Shaping a minibinder against a GIY-YIG domain protein

The target was a GIY-YIG catalytic domain-containing protein from Flavobacteriaceae, possibly a single domain of a longer chain. The site took in a helix near its N-terminus, another near its C-terminus, and neighbouring loops and strands. The binder was a helical miniprotein of 63 residues. All structures and binding outcomes described here were computed, not measured.

Target sequence: MAKLEKALEEIKIYENNFRHPNLEKLEVSGLYDLFPENGTEYKIEKSWPEQWIFCGESGIYIFLDENLEIAYIGKANHFGNRFGSYFSSGVEKKCILIQNWKTIPRYVVTVAVPLTSKFENSSLEGYLLSKIVTTDNTAENKR

Starting binder: SEAARNARIRRAQRELLEAVKEKFGDDLAASVLAQLGLTEASFDPSNVSSSLRFLAALYDRLQ

Each trial was made on the working design, the best so far, and compared with it. The starting binder had no reliably modelled position on the target, so its contacts could not be assigned.

1. Phe24Ile + Leu55Tyr exchanged an aromatic for an aliphatic side chain in the binder's first helix and did the reverse in its third. Predicted binding was weaker. With neither version reliably docked, there were no contacts to explain why.

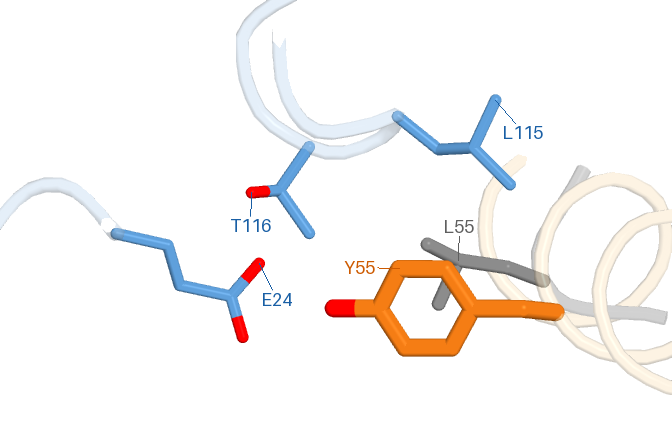
Leu55Tyr near target Glu24, Leu115 and Thr116, with the old side chain gray, the new one orange and target residues blue. Here and below, any dashes link polar atoms that lie close in one sampled model; the text counts only contacts that most of the models share.

2. Val48Pro put a ring in place of a branched side chain, with no known partner, in the third helix. Predicted binding was essentially unchanged. The placement remained uncertain, and valine stayed.

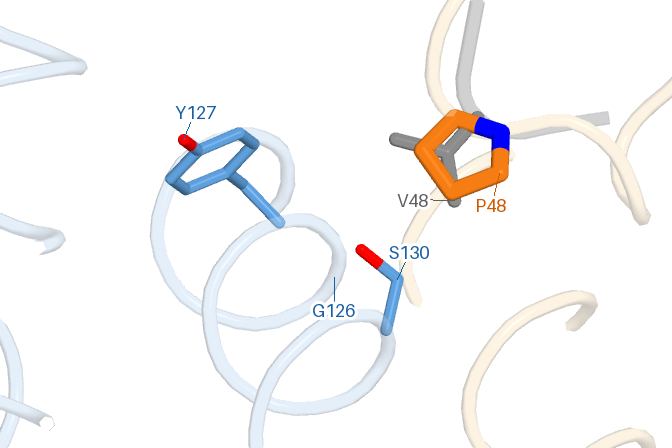
Val48Pro with target Gly126, Tyr127 and Ser130.

3. Glu15His + Phe24Tyr removed a negative charge and added a hydroxyl in the first helix, where contacts were still undefined. The pair weakened predicted binding. Again no dependable complex emerged, and the two effects could not be separated.

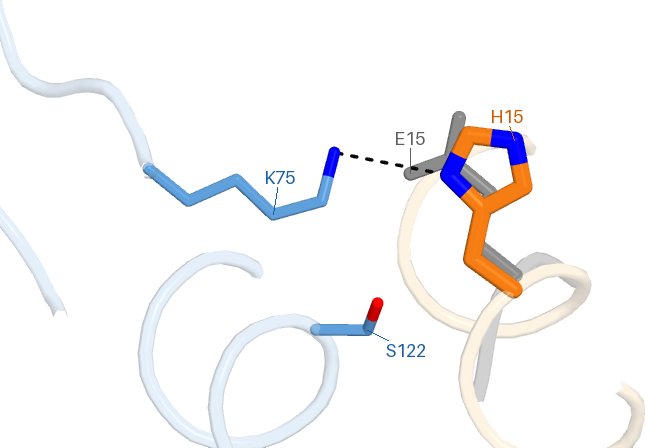
Glu15His with target Lys75 and Ser122.

4. Ala56Pro replaced a small third-helix residue that had no assignable contacts. Predicted binding became much stronger, and this became the working design. The binder now had a well-defined position, with Pro56 against target Phe18. Proline usually disturbs a helix, but here its ring may have fitted the aromatic surface, or its constrained backbone may have set the helix in a useful shape.

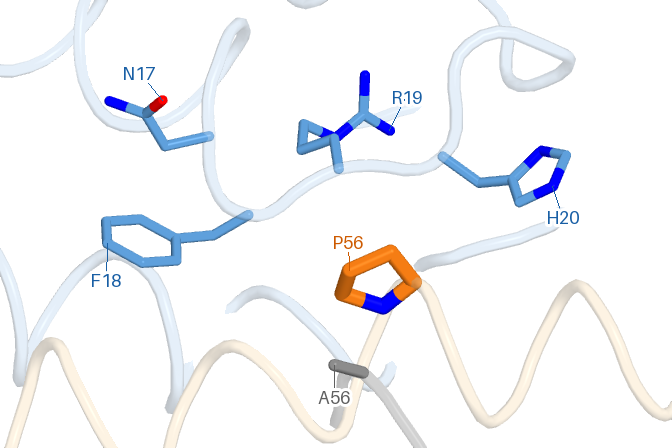
Ala56Pro with target Asn17, Phe18, Arg19 and His20.

5. Ile9Leu altered a first-helix residue that lay against target Leu129 and Ser130. Predicted binding was far weaker, and the model no longer placed the binder reliably. Since the two side chains are isomers, the branching of isoleucine probably mattered more than hydrophobicity alone.

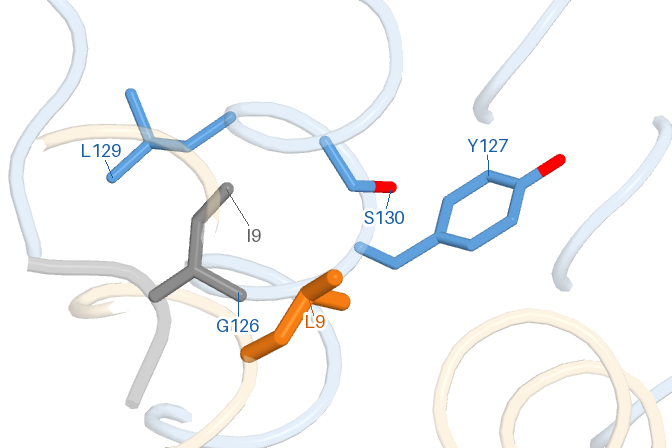
Ile9Leu with target Gly126, Tyr127, Leu129 and Ser130.

6. Val20Gln introduced an amide where the first helix met target Phe119. The result was much weaker predicted binding, with no trustworthy docking. A longer, polar side chain was probably a poor substitute for compact valine against that ring.

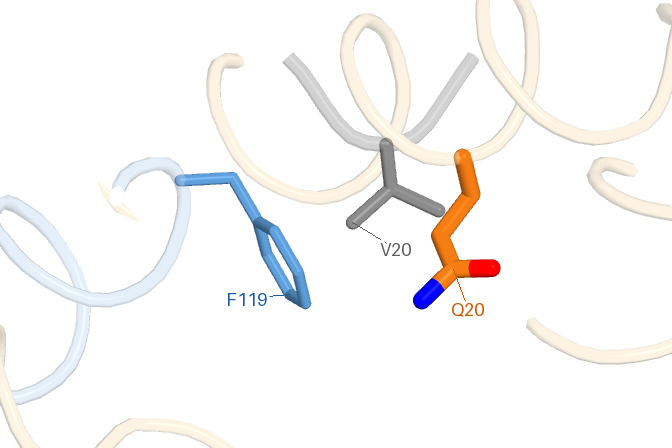
Val20Gln with target Phe119.

7. Phe24Arg changed another of the binder's contacts with target Phe119, one helical turn further on. Predicted binding weakened sharply, and the defined arrangement was lost. A flexible, charged side chain likely could not replace phenylalanine in this nonpolar cluster.

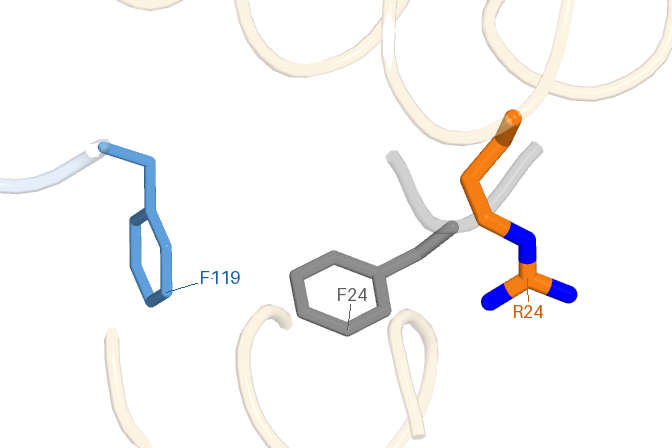
Phe24Arg with target Phe119.

8. Pro56Ile + Asp60Tyr + Gln63Phe made the binder's C-terminal end more hydrophobic. Pro56 had rested on target Phe18, Asp60 had hydrogen-bonded to His20, and Gln63 had only grazed His20 and Asn22. Together the changes gave far weaker predicted binding and an uncertain placement. Losing the proline was a plausible cause, but the polar residues could also have mattered.

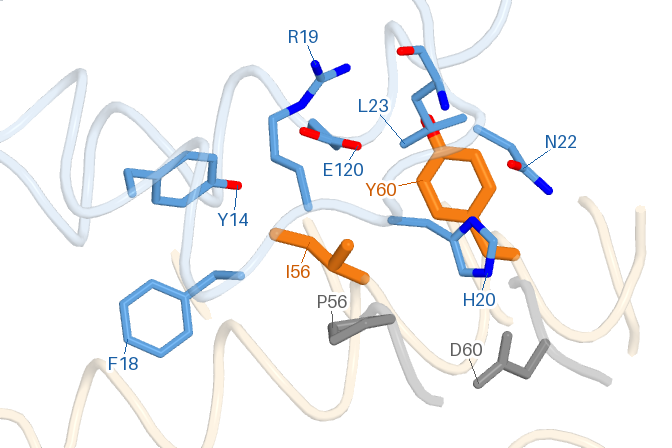
Pro56Ile + Asp60Tyr with target Phe18, His20 and Asn22.

9. Tyr59Asn shortened a third-helix residue that spanned target His20, Leu23 and Phe119. Predicted binding was much weaker, and no convincing complex remained. Asparagine was presumably too small to bridge these N-terminal and C-terminal parts of the target.

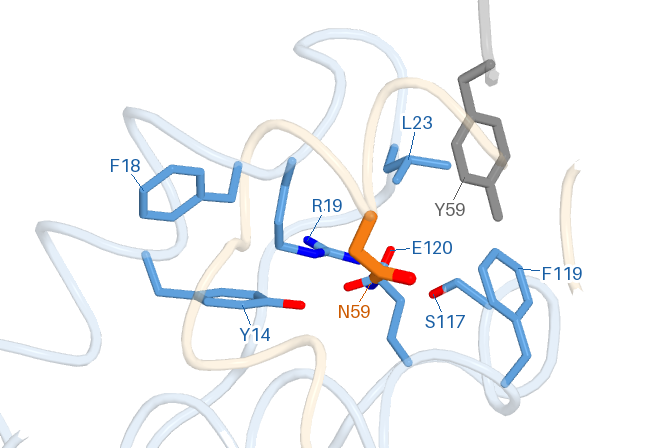
Tyr59Asn with target Phe18, Leu23, Phe119 and Glu120.

10. Arg5Trp replaced a first-helix arginine that hydrogen-bonded to the backbone of target Leu129 and Ser130 and touched Ser130 and Val133. This made predicted binding far weaker. Tryptophan kept the bond to Leu129 and lay against Leu129, Ile132, Val133, Thr134 and Asn137, but lost the bond to Ser130. Elsewhere, binder Leu55 reached target Tyr14, while binder Arg53 left Phe18. Arginine probably suited the exposed carbonyls at the end of the target helix in a way that broader packing could not replace.

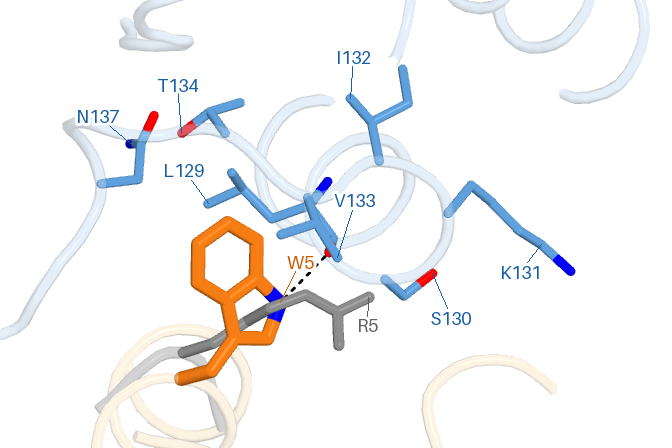
Arg5Trp with target Leu129, Ser130, Ile132, Val133 and Asn137.

11. Arg8Phe + Ser42Asp + Asp60Glu changed the first helix, a loop and the third helix. Arg8 had formed a salt bridge with target Glu125, Ser42 had no persistent partner, and Asp60 had bonded to His20. Predicted binding was much stronger, and all three were carried forward. Phe8 settled against target Leu129, Asn137, Thr138 and Lys142, while neither Asp42 nor Glu60 made a lasting contact. Binder Arg5 added a bond to the backbone of target Ile132, and binder Leu55 met Tyr14 and Phe18. The new aromatic packing seemed the likeliest explanation, although it was not tested alone.

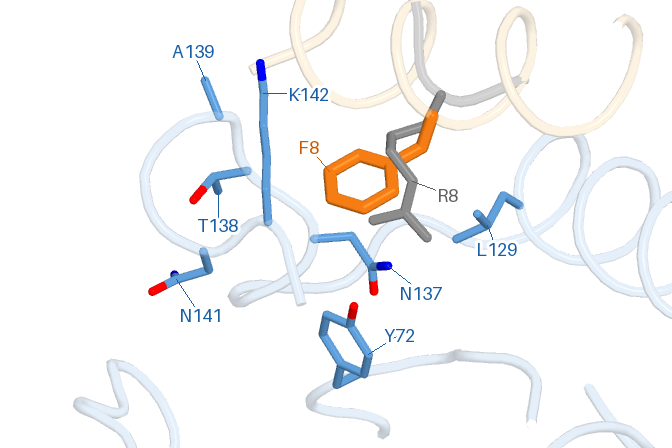
Arg8Phe with target Tyr72, Leu129, Asn137, Thr138 and Lys142.

12. Leu16Met + Val20Ala + Lys23Tyr altered three first-helix residues that all touched target Phe119, with Leu16 also touching Ser123. Predicted binding came out weaker. Tyr23 stayed on Phe119, but Met16 lay only against Ser122 and Ser123, and Ala20 lost contact. Binder Leu55 shifted from target Tyr14 and Phe18 to Phe119 and Glu120. Poorer coverage of Phe119 by the first helix may have been the cost.

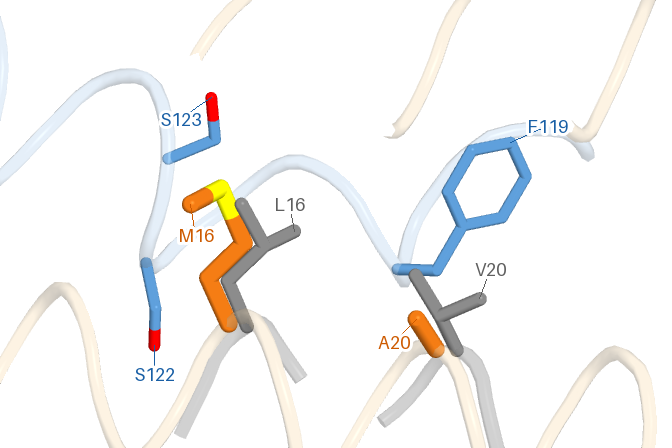
Leu16Met + Val20Ala with target Phe119, Ser122 and Ser123.

13. Ser49Trp + Tyr59Arg changed two third-helix residues. Ser49 had only brushed target Phe18, Tyr127 and Lys131, whereas Tyr59 had lain against His20, Leu23, Phe119 and Glu120 and hydrogen-bonded to the last. Predicted binding was far weaker, with no reliable placement. Losing the tyrosine fitted the result of trial 9, though the bulky tryptophan may have contributed.

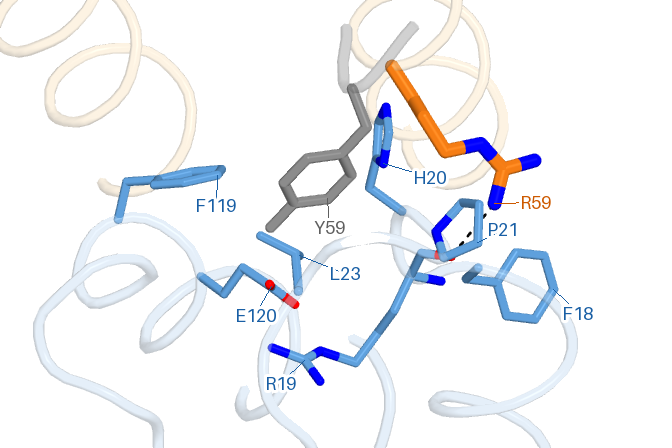
Tyr59Arg with target His20, Leu23, Phe119 and Glu120.

14. Ala4Val + Arg5Trp + Tyr59Asn enlarged a first-helix residue touching target Thr138. It also replaced the arginine bonded to the backbone of Leu129, Ser130 and Ile132, and the tyrosine spanning His20, Leu23, Phe119 and Glu120. The combination greatly weakened predicted binding. Val4 additionally reached Ala139, but Trp5 kept only the Leu129 bond, and Asn59 touched only His20 and Leu23. Those last two changes had each been costly alone, so little could be concluded about valine.

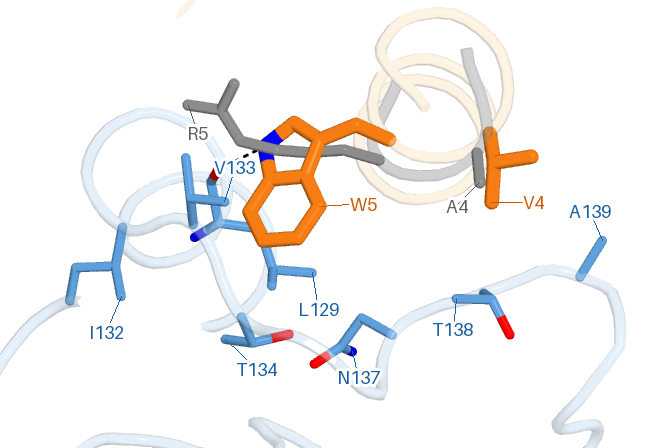
Ala4Val + Arg5Trp with target Leu129, Val133, Thr138 and Ala139.

15. Arg5Leu put an aliphatic side chain in place of the same backbone-binding arginine, which also touched target Val133. Much weaker predicted binding followed. Leucine contacted only Leu129 and made no hydrogen bonds. Together with the tryptophan result, this suggested that the position needed arginine's reach and multiple hydrogen-bond donors.

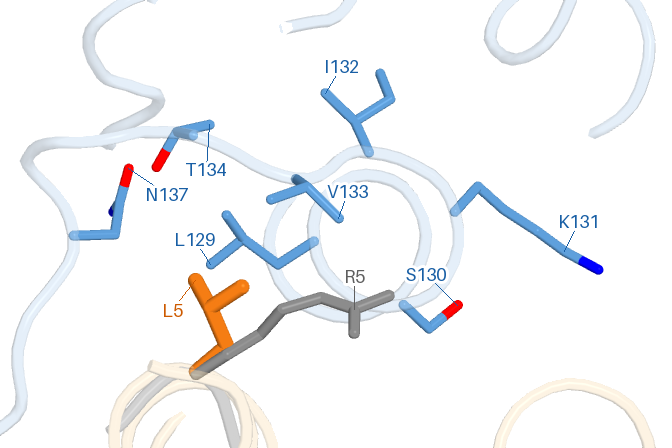
Arg5Leu with target Leu129, Ser130, Ile132 and Val133.

16. Leu55Met + Tyr59Phe + Gln63Glu made conservative changes toward the binder's C-terminus. Leu55 had touched target Tyr14 and Phe18, Tyr59 had bonded to Glu120 through its hydroxyl, and Gln63 had bonded to His20. Predicted binding was far weaker. Met55 moved to Phe119, Glu120 and Ser123, Phe59 lost both the Glu120 bond and contact with His20, and Glu63 retained its bond. The first helix also lost contacts, including binder Leu16 with target Phe119. The missing hydroxyl was a reasonable suspect, but was not isolated.

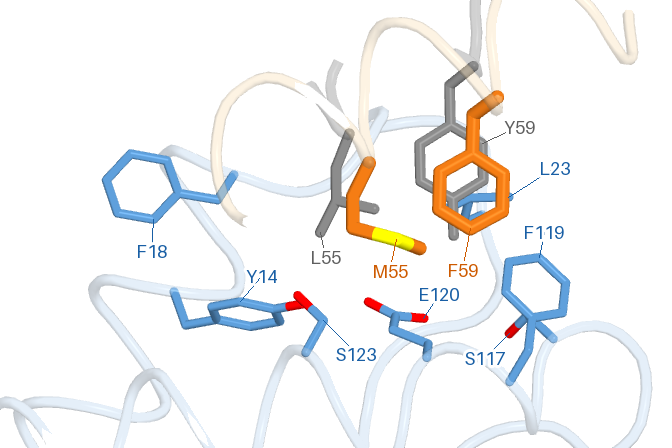
Leu55Met + Tyr59Phe with target Tyr14, Phe18, Phe119 and Glu120.

17. Pro56Ser replaced the ring resting on target Phe18 with a small polar side chain. Predicted binding weakened. Serine hydrogen-bonded to the Phe18 backbone and binder Tyr59 gained a bond to target Ser117, but binder Arg5, Leu16 and Val48 lost their contacts with target Ile132, Phe119 and Tyr127, respectively. Since alanine had also fared worse here, proline probably helped to position the binder as a whole.

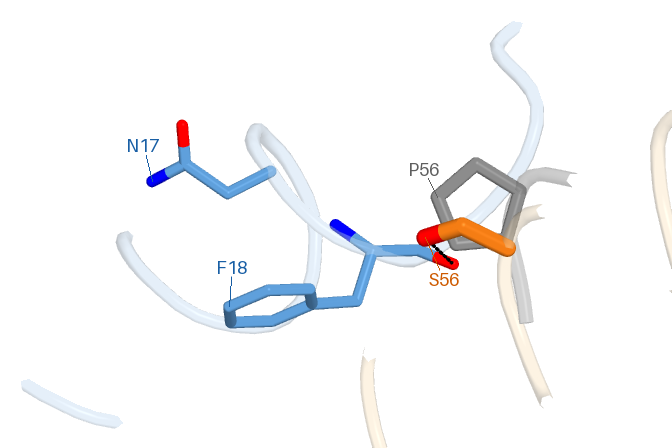
Pro56Ser with target Asn17 and Phe18.

18. Phe8Trp + Leu16Phe enlarged two first-helix residues. Phe8 had touched target Leu129, Asn137, Thr138 and Lys142, and Leu16 had touched Phe119 and Ser123. Predicted binding was stronger, and both changes were kept. Trp8 retained those contacts, reached Tyr72 and hydrogen-bonded to the backbone of Asn137 and Thr138. Phe16 extended its coverage to Glu120 and Ser122, while binder Leu55 exchanged target Tyr14 for Phe119 and Glu120. Both larger rings plausibly filled available space, though their shares could not be separated.

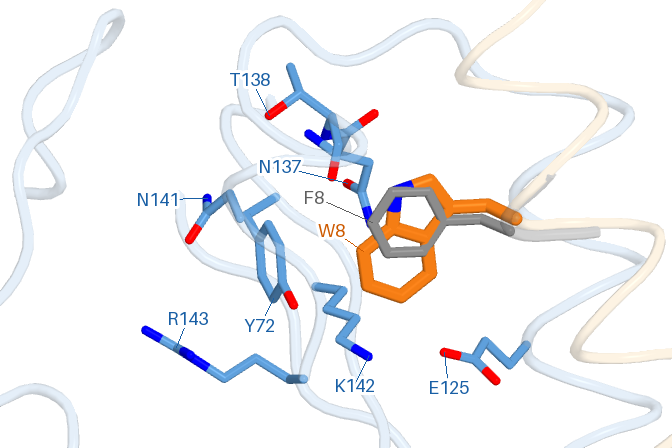
Phe8Trp with target Tyr72, Asn137, Thr138 and Lys142.

The design from trial 18 was the best overall, with a confidently modelled interface and much stronger predicted binding than the start. It carried Arg8Trp + Leu16Phe + Ser42Asp + Ala56Pro + Asp60Glu.

Final binder: SEAARNAWIRRAQREFLEAVKEKFGDDLAASVLAQLGLTEADFDPSNVSSSLRFLPALYERLQ

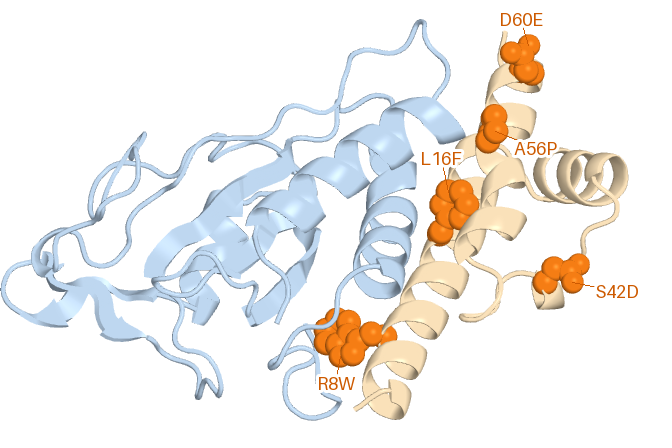
The final complex, with the target pale blue, the binder pale orange and side chains that differ from the start shown as orange spheres.

The predictions favored a binder that enclosed target Phe119 between its first and third helices, using Phe16, Ala19, Val20, Lys23, Phe24, Leu55, Leu58 and Tyr59. They favored nonpolar side chains at binder positions 20 and 24, proline at 56 against target Phe18, and tyrosine at 59, where it could both bridge the site and bond to target Glu120. Binder Val48 and Leu52 covered target Tyr127, while Glu60 and Gln63 offered polar partners to His20.

Near the binder's N-terminus, the predictions favored arginine at 5 for the backbone of target Leu129 and Ser130, and isoleucine at 9 against the same residues. A large aromatic at 8 beside the target's C-terminal loop also appeared to suit, though it was only tried alongside other changes. The changes to avoid, on these predictions, were hydrophobic replacements for Arg5, leucine at 9, glutamine at 20, arginine at 24, and the loss of Pro56 or Tyr59.